Student: A phenylalanine sits on a strand at the heart of this site, with helices nearby. The target is a NUDIX domain protein from Eubacteriales, and the binder is an antibody Fv.

Target: MGEKTFGIRLENEKYKDRIGVYVIILNNSDKVATVKTEKGYFLIGGGIKKGETHRECLIRECLEETGYDIEIKEFICKSDRYHYSDSLNCYFHPIGYFNIADLKCKVQEPIETDHKLEWISIKELEERMYLEHQIWAIEQASNL

Starting design: VH: QVQLLESGAVLARPGTSVKISCKASGFDFTKNNMHWVKQRPGQGLEWIGGNYPRRGKTMYDPKFQGRVTITADTSTSTVFMELSSLRSEDTAVYYCARYNRRTGTYWGQGTLVTVSS VL: DIQMTQSPSSLSASVGDRVTITCKASQDYANTVSWYQQKPEKAPKSLIYYDSNLADGVPSRFSGSGSGTDYTLTISSLQPEDFATYYCLQYSSGVWTFGGGTKVEIK

The two are predicted to dock like this:
């Protein structure tokens, strides 16, 4: 099973763990579906709410961020990163679970109006994507 | 139309090797994952391993690692499975299968391998 | 890494019965489960892919569902041709994990 850790855990520091689930949606032109924010491009997904399954979280996040329904197909990999988060003012440990999915139809307007669905080329990942471990996950999916 | 044609039944002795084949047609062989699955008489389905052309790799279940070799010949659209150091518990039907994330799984007819002393 | 526990291992049922077969994954990865039907001395036949999609030619009495770690195959009204063994399959990072199978026998 594909798994990779980024960054270095400092032994004397307490890390805030955050479990997130994400979908990798590739089209026939080698582009990946992302959400553009003020900070950059991210995979569709987010943190699991209390009582939510990973599937429920993915469907909810996609609806909120893009207004689209999805069909989840296959789990690909897990990746995590140890770093200091200036915005959270803490040592942060995001843990990502990444699935291949297809975008179905748009069924509502997105709730998060500051997020814009945008297809970006796999060639542009290092330039545009905000998070290194998401780049790695997209590369794992594109090789399948 | 998708077709998977496996090689014929094999009778082998313990300690020898067997190599069986699965010829594919009706799809792009270089873009589809091909898998081998074992089924002992009266038993369930057991994954052996697969050939992943986009990864350029072959993967195996740990139970078979070291005794099985999966290879492919793109010029003939054929995937092979070779099993060495045969034992009586290797007596089984061996299926090839094509997996595609858009169309699902298609199964070959199965190859019976019988290992007897 | 992922184990699939399929239950029951066998069941007896009559024509017209509603039959439910379950598979439980050892971990929640938001993965999907496929379902296969196998009759004696035949290759498996696809029934359901990606949890709930019917394969071509499969009757609508077959349905699948799942979330978290729990996945089900339901036959709403069992027919004579449905007596067979059923398997779930999970795909993960290219690895295949089968459930142990459920033999559906005539009562």
């Amino acid at each position: 099973m594909g798994e990779k850790t980024f960054g270095i855990r400092l032994e004397n520091e307490k890390y805030k763990d955050r479990i997130g689930v994400y979908v990798i949606i590739l089209n026939n032109s080698d582009k990946v579906a992302t959400v553009k924010t003020e900070k950059g491009y991210f995979l569709i997904g987010g943190g699991i709410k209390k009582g939510e399954t990973h599937r429920e979280c993915l469907i909810r996040e996609c609806l909120e961020e893009t207004g689209y329904d999805i069909e989840i197909k296959e789990f690909i990999c897990k990746s995590d990163r140890y770093h200091y988060s200036d915005s959270l003012n803490c040592y942060f440990h995001p843990i990502g679970y990444f699935n291949i999915a297809d975008l179905k139809c748009k069924v509502q307007e997105p709730i998060e109006t500051d997020h814009k669905l945008e297809w970006i080329s796999i060639k542009e990942l290092e330039e545009r994507m905000y998070l290194e471990h998401q780049i790695w996950a997209i590369e794992q999916a594109s090789n399948l | 139309q998708v077709q998977l044609l496996e090689s014929g039944a094999v009778l082998a002795r313990p300690g020898t090797s067997v190599k069986i084949s699965c010829k594919a047609s009706g799809f792009d062989f270089t873009k589809n994952n091909m898998h081998w699955v074992k089924q002992r008489p009266g038993q369930g389905l057991e994954w052996i391993g697969g050939n992943y052309p986009r990864r350029g790799k072959t993967m195996y279940d740990p139970k078979f690692q070291g005794r099985v070799t999966i290879t492919a010949d793109t010029s003939t659209s054929t995937v092979f499975m070779e099993l060495s150091s045969l034992r009586s518990e290797d007596t089984a039907v061996y299926y090839c299968a094509r997996y595609n994330r858009r169309t699902g799984t298609y199964w070959g007819q199965g190859t019976l391998v019988t290992v007897s002393s | 890494d992922i184990q699939m526990t399929q239950s029951p291992s066998s069941l007896s049922a009559s024509v017209g019965d509603r039959v439910t077969i379950t598979c439980k994954a050892s971990q929640d990865y938001a993965n999907t489960v496929s379902w296969y039907q196998q009759k004696p001395e035949k290759a498996p036949k696809s029934l359901i892919y990606y949890d709930s999609n019917l394969a071509d030619g499969v009757p609508s009495r077959f349905s699948g569902s799942g979330s978290g770690t729990d996945y089900t195959l339901t036959i709403s009204s069992l027919q004579p041709e449905d007596f067979a063994t059923y398997y779930c399959l999970q795909y993960s990072s290219g690895v295949w994990t089968f459930g142990g199978g459920t033999k559906v026998e005539i009562k």

How do they meet?

Tutor: All structures and outcomes here are model predictions, so experiments might show something different. Numbering is sequential along each chain, and binder residues are marked VH or VL.

That phenylalanine is target F75. The first and third VL loops hydrogen-bond to its strand, while VL D28 and VL D51 engage helical target residues H54 and R55. VH reaches the target's tail, S142 to L144.

Student: Is VL D28E with VL G94N an upgrade?

Tutor: No, a large predicted downgrade. VL D28 rests against target H54 and hydrogen-bonds to it, and the VL G94 backbone bonds to target E74. The mutant has no reliable placement, perhaps because longer side chains disturb these close approaches.

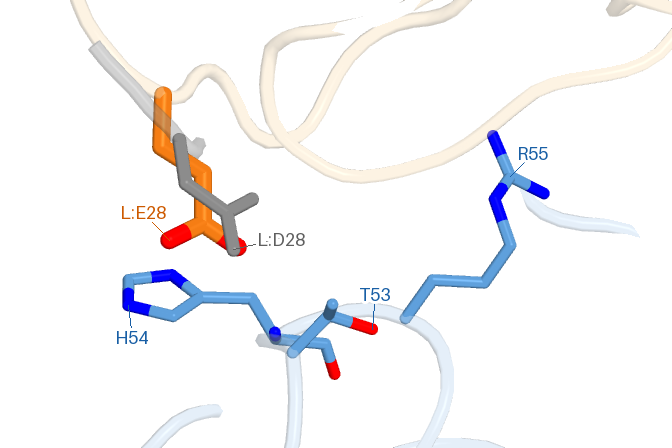
VL D28E near target T53, H54 and R55, with the old side chain gray, the new one orange and target residues blue. Only one of the repeated predictions is pictured each time, with dashes for its possible hydrogen bonds; the description keeps to bonds found in a majority of the models.

Student: Does VL T32D with VL D51A strengthen or weaken the complex?

Tutor: It weakens the modelled complex greatly, leaving its arrangement uncertain. VL T32 bonds to the target K73 backbone, and VL D51 forms a salt bridge with target R55. Alanine cannot keep that bridge, a plausible cost, though either substitution could be responsible.

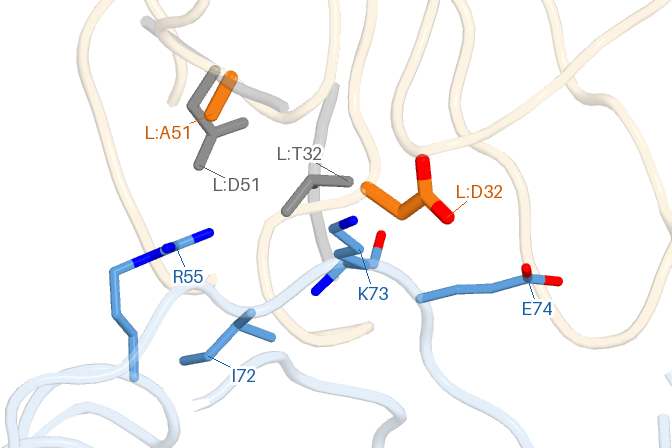
VL T32D and VL D51A near target R55, K73 and E74.

Student: Does the mutant with VL N31S and VL T32P hold on more tightly?

Tutor: Seemingly yes: predicted binding improves, and it becomes the current lead. Serine keeps asparagine's hydrogen bonds to target R55 and F75 without its packing against F75. Proline gives up threonine's bond to target K73 and only grazes the surface, but its ring may steady the loop. Elsewhere, VH R101 trades its backbone bond to target K73 for a salt bridge with target E71.

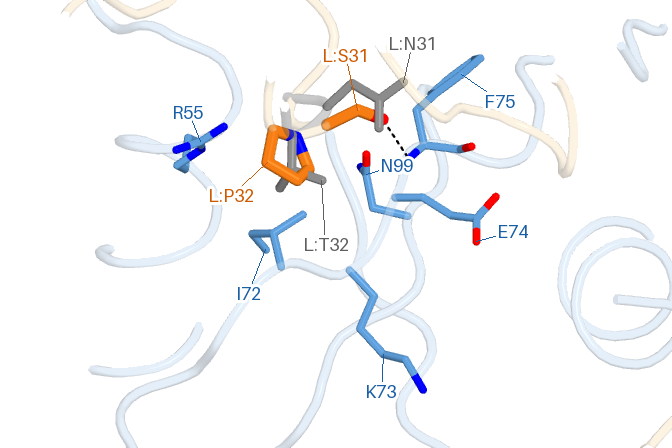
VL N31S and VL T32P near target R55, K73 and F75.

Student: What is your verdict on VH R55S with VH R101S: help, hindrance or neither?

Tutor: Neither, really, in the prediction, so the current lead stays. VH S55 still touches target N143 but lets go of L144, and VH S101 loses arginine's salt bridges to target E71 and D102. Those bridges may be worth little, as is common where water competes.

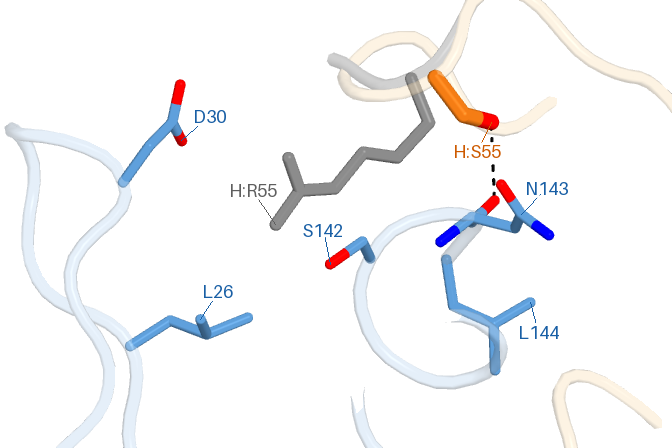
VH R55S near target S142, N143 and L144.

Student: True or false: VL S31V with VL S92D makes a weaker binder.

Tutor: True, it is predicted to be far weaker, with no dependable pose. Valine lacks the hydroxyl that VL S31 offers the target F75 backbone. VL S92 only brushes target E74 and F75, but aspartate there might be repelled by the glutamate.

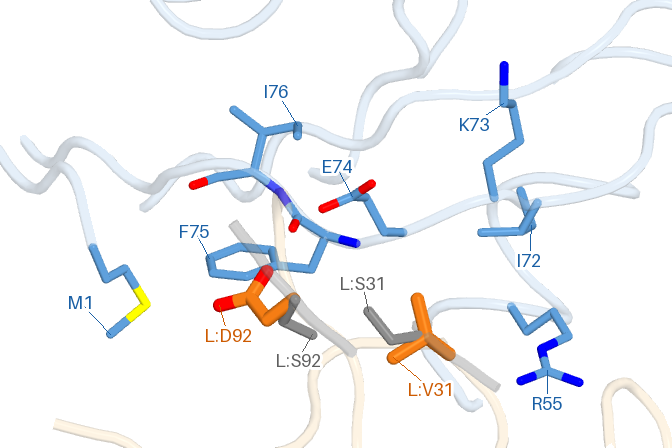
VL S31V and VL S92D near target R55, E74 and F75.

Student: Would VL S31I with VL S93G tighten or loosen the grip?

Tutor: Loosen it, by prediction. Isoleucine leans on target F75 but loses serine's hydrogen bonds to target R55 and F75. Glycine keeps the backbone bonds to target E74 and F75 while losing hold of I76. This pair alone cannot show which loss matters.

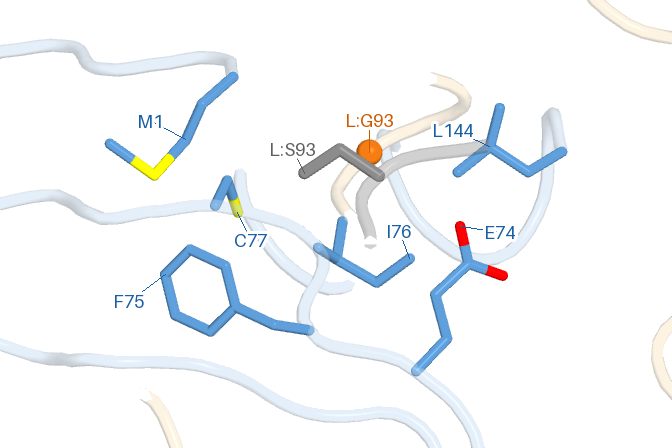
VL S93G near target E74, F75 and I76.

Student: Is VH R55F with VL S93Y an upgrade?

Tutor: No, a predicted downgrade. Phenylalanine stays against target N143 but loses L144. Tyrosine drops serine's bond to the target I76 backbone, yet reaches target M1, G2 and L144 and bonds to Q140. The added contacts bring no net benefit, and the cause is unclear.

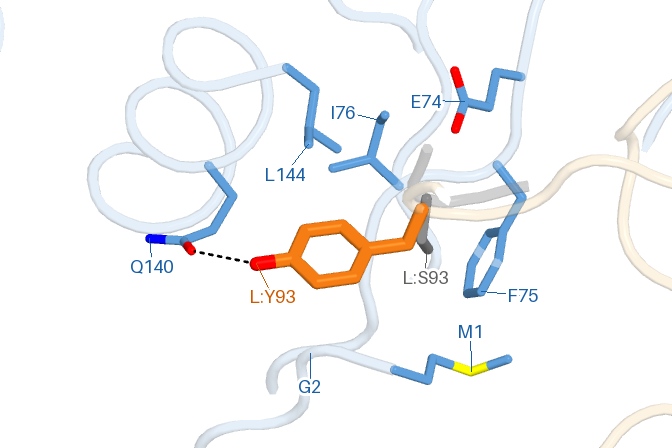
VL S93Y near target M1, I76, Q140 and L144.

Student: Does VL Y29V with VL D51Q strengthen or weaken the complex?

Tutor: It sharply weakens predicted binding, and no clear pose emerges. VL Y29 lies against target F75, which valine may struggle to reach. Neutral glutamine also cannot replace the charge pairing of VL D51 with target R55.

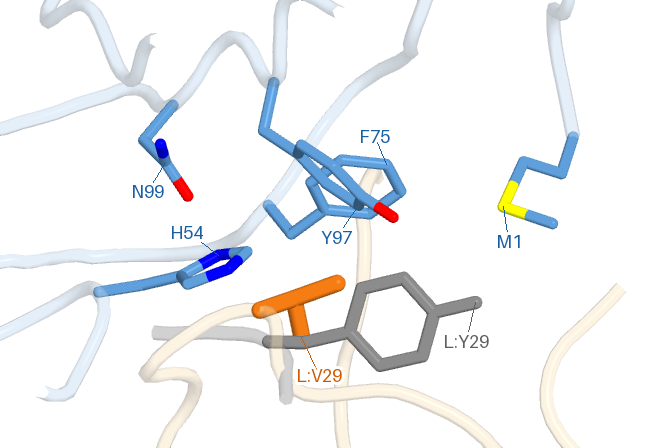
VL Y29V near target M1, F75 and Y97.

Student: Does the mutant with VL S31D and VL S93N hold on more tightly?

Tutor: Seemingly not; its computed grip loosens greatly, and its position is unresolved. The serines bond to the target backbone at F75 and I76. Polarity alone may be insufficient, since aspartate cannot donate a hydrogen bond as a hydroxyl does, and asparagine has a different reach.

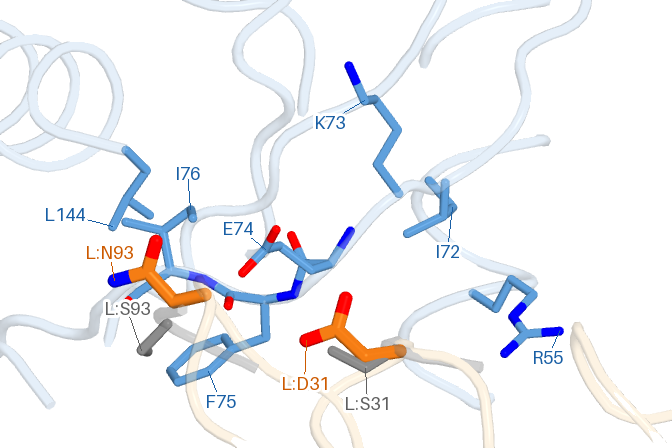
VL S31D and VL S93N near target R55, F75 and I76.

Student: Is VL A30Q with VL S31A a help, a hindrance or neither?

Tutor: A major predicted hindrance, with no trustworthy structure to inspect. VL A30 nestles against target H54 and R55, where glutamine may be too large. Alanine at VL 31 also removes the hydroxyl that bonds to target F75.

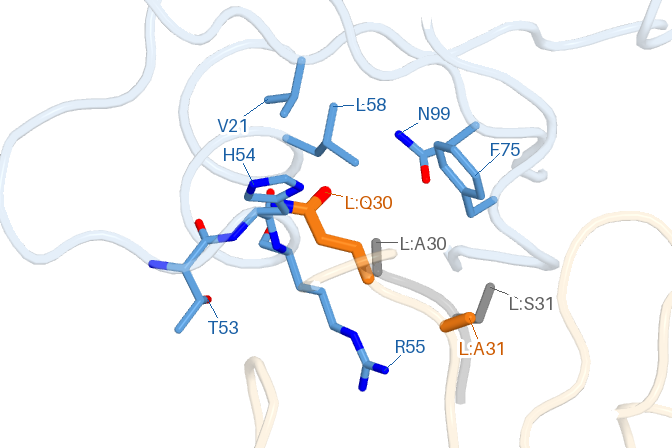
VL A30Q and VL S31A near target H54, R55 and F75.

Student: True or false: VL P32K with VL S92H makes a weaker binder.

Tutor: True, much weaker in the model, which cannot place it securely. Both original residues only skim the target, VL P32 near R55 and K73, and VL S92 near E74 and F75. Lysine might free the loop or repel those positive neighbours, and histidine might crowd the strand.

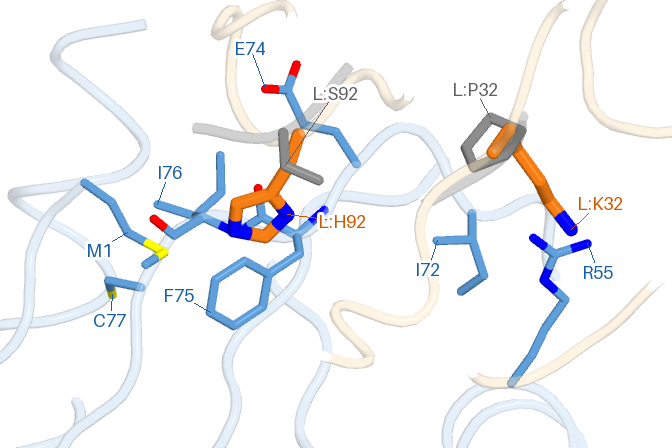
VL P32K and VL S92H near target R55, E74 and F75.

Student: Would VL D28H with VL S93W tighten or loosen the grip?

Tutor: It is expected to loosen it severely, and the new contacts are uncertain. Histidine may fail to reproduce aspartate's bond to the target H54 backbone, while tryptophan puts a bulky ring in place of the hydroxyl that bonds to target I76.

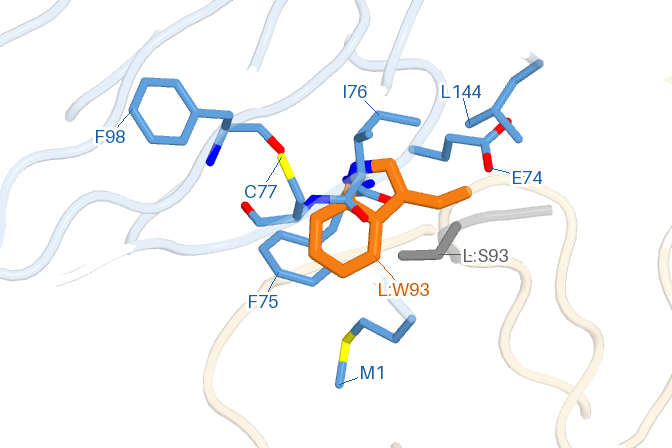
VL S93W near target E74, F75 and I76.

Student: Is VL Y91A with VL S93G an upgrade?

Tutor: Yes, a predicted upgrade, and both substitutions join the current lead. Alanine still touches target E74, as tyrosine does. Glycine loses target I76 but preserves the backbone bonds to E74 and F75, and VH Y52 takes over from VH R55 against target L144. Smaller side chains may let the loop settle along the strand. VL S93G also appears in the weaker mutant with VL S31I, so its partner seems to matter.

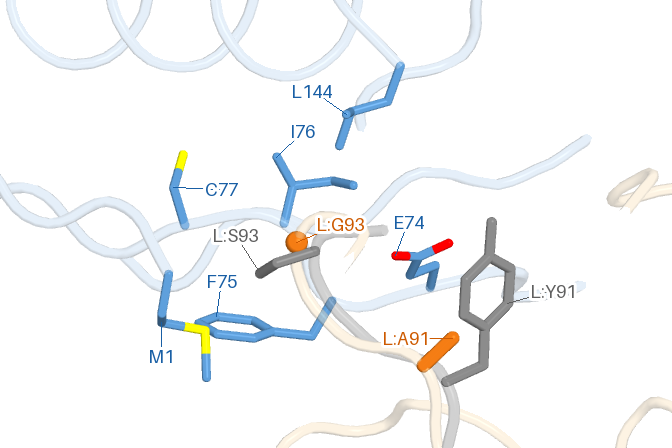
VL Y91A and VL S93G near target E74, F75 and I76.

Student: Does VH K57Y with VL Y29I strengthen or weaken the complex?

Tutor: It weakens the computed complex greatly, leaving no convincing pose. VH K57 rests on target N143, and VL Y29 on target F75. Isoleucine, like valine, may be a poor stand-in for an aromatic ring, though the VH substitution could contribute.

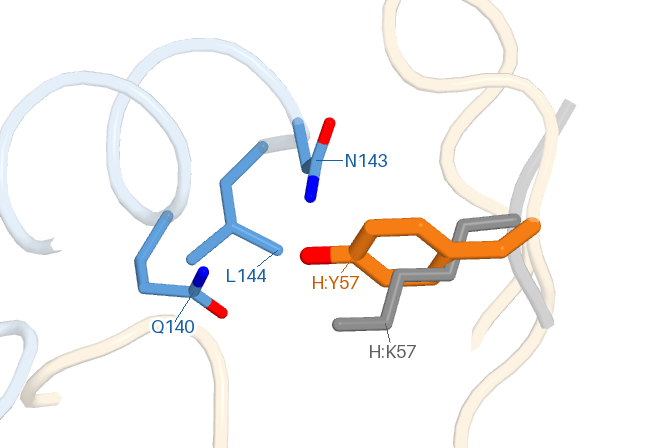
VH K57Y near target Q140, N143 and L144.

Student: Does the mutant with VH R54K and VL N53K hold on more tightly?

Tutor: Seemingly not; its predicted grip stays similar, and the current lead stands. Arginine and lysine at VH 54 both just graze target L144. VL N53 has no lasting contact, and its replacement merely brushes target E71, so both positions appear peripheral.

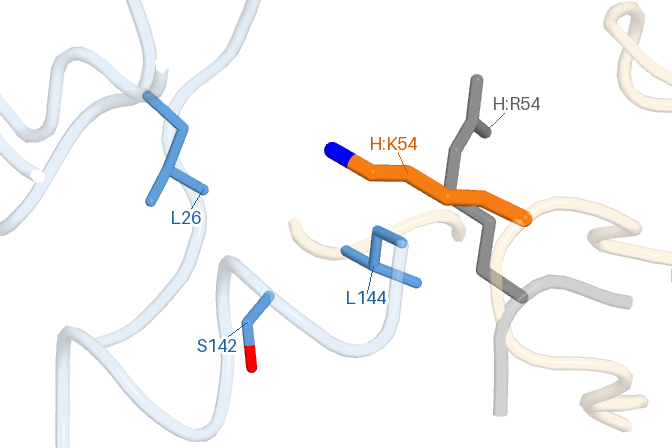
VH R54K near target L26, S142 and L144.

Student: And your verdict on VH K57G with VL S92F?

Tutor: A predicted hindrance. Glycine gives up lysine's contact with target N143, while phenylalanine presses on target F75, which serine only skims. VL A30 also loses its packing against target R55, suggesting that the added bulk may shift the neighbouring loop.

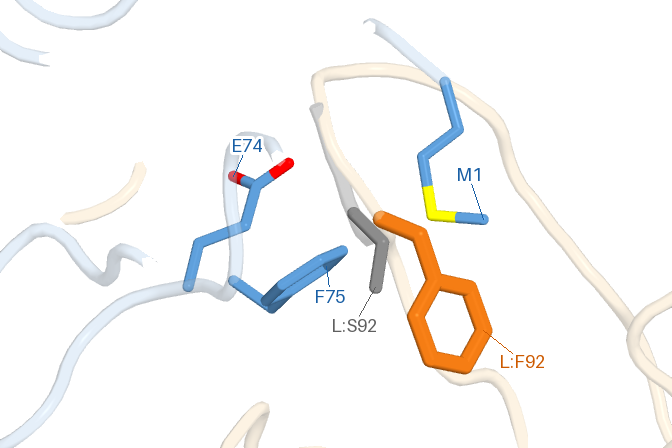
VL S92F near target M1, E74 and F75.

Student: Which design comes out best overall?

Tutor: The one carrying VL N31S, T32P, Y91A and S93G, which is predicted to bind far better than the start, with a confidently modelled interface.

Final design: VH: QVQLLESGAVLARPGTSVKISCKASGFDFTKNNMHWVKQRPGQGLEWIGGNYPRRGKTMYDPKFQGRVTITADTSTSTVFMELSSLRSEDTAVYYCARYNRRTGTYWGQGTLVTVSS VL: DIQMTQSPSSLSASVGDRVTITCKASQDYASPVSWYQQKPEKAPKSLIYYDSNLADGVPSRFSGSGSGTDYTLTISSLQPEDFATYYCLQASGGVWTFGGGTKVEIK

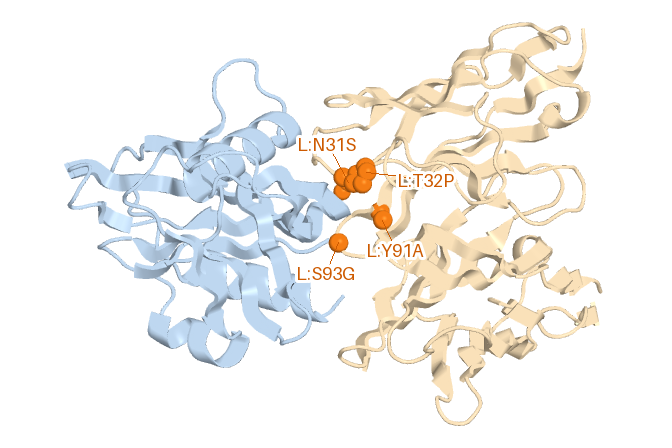
The whole final complex, with the target pale blue, the binder pale orange and side chains that differ from the start as orange spheres.

Student: What does this target want from a binder?

Tutor: The predictions favor VL loops that lie close enough to hydrogen-bond with target H54, R55, E74 and F75. Because substitutions come in pairs, preferences at single positions are inferences.

In the first loop, they favor aspartate at VL 28 for the target H54 backbone, an aromatic ring at VL 29 against target F75, a small alanine at VL 30, and serine followed by proline at VL 31 and 32. An acid at VL 51 suits target R55. In the third loop, they favor compact residues at VL 91 to 94, with the backbone supplying the hydrogen bonds.

VH 54, 55 and 101 and VL 53 appear more tolerant. The predictions disfavor losing the VL 29 ring, the VL 31 hydroxyl or the VL 51 charge, placing a charge at VL 32, and adding bulk at VL 92 to 94, even when that bulk makes new contacts.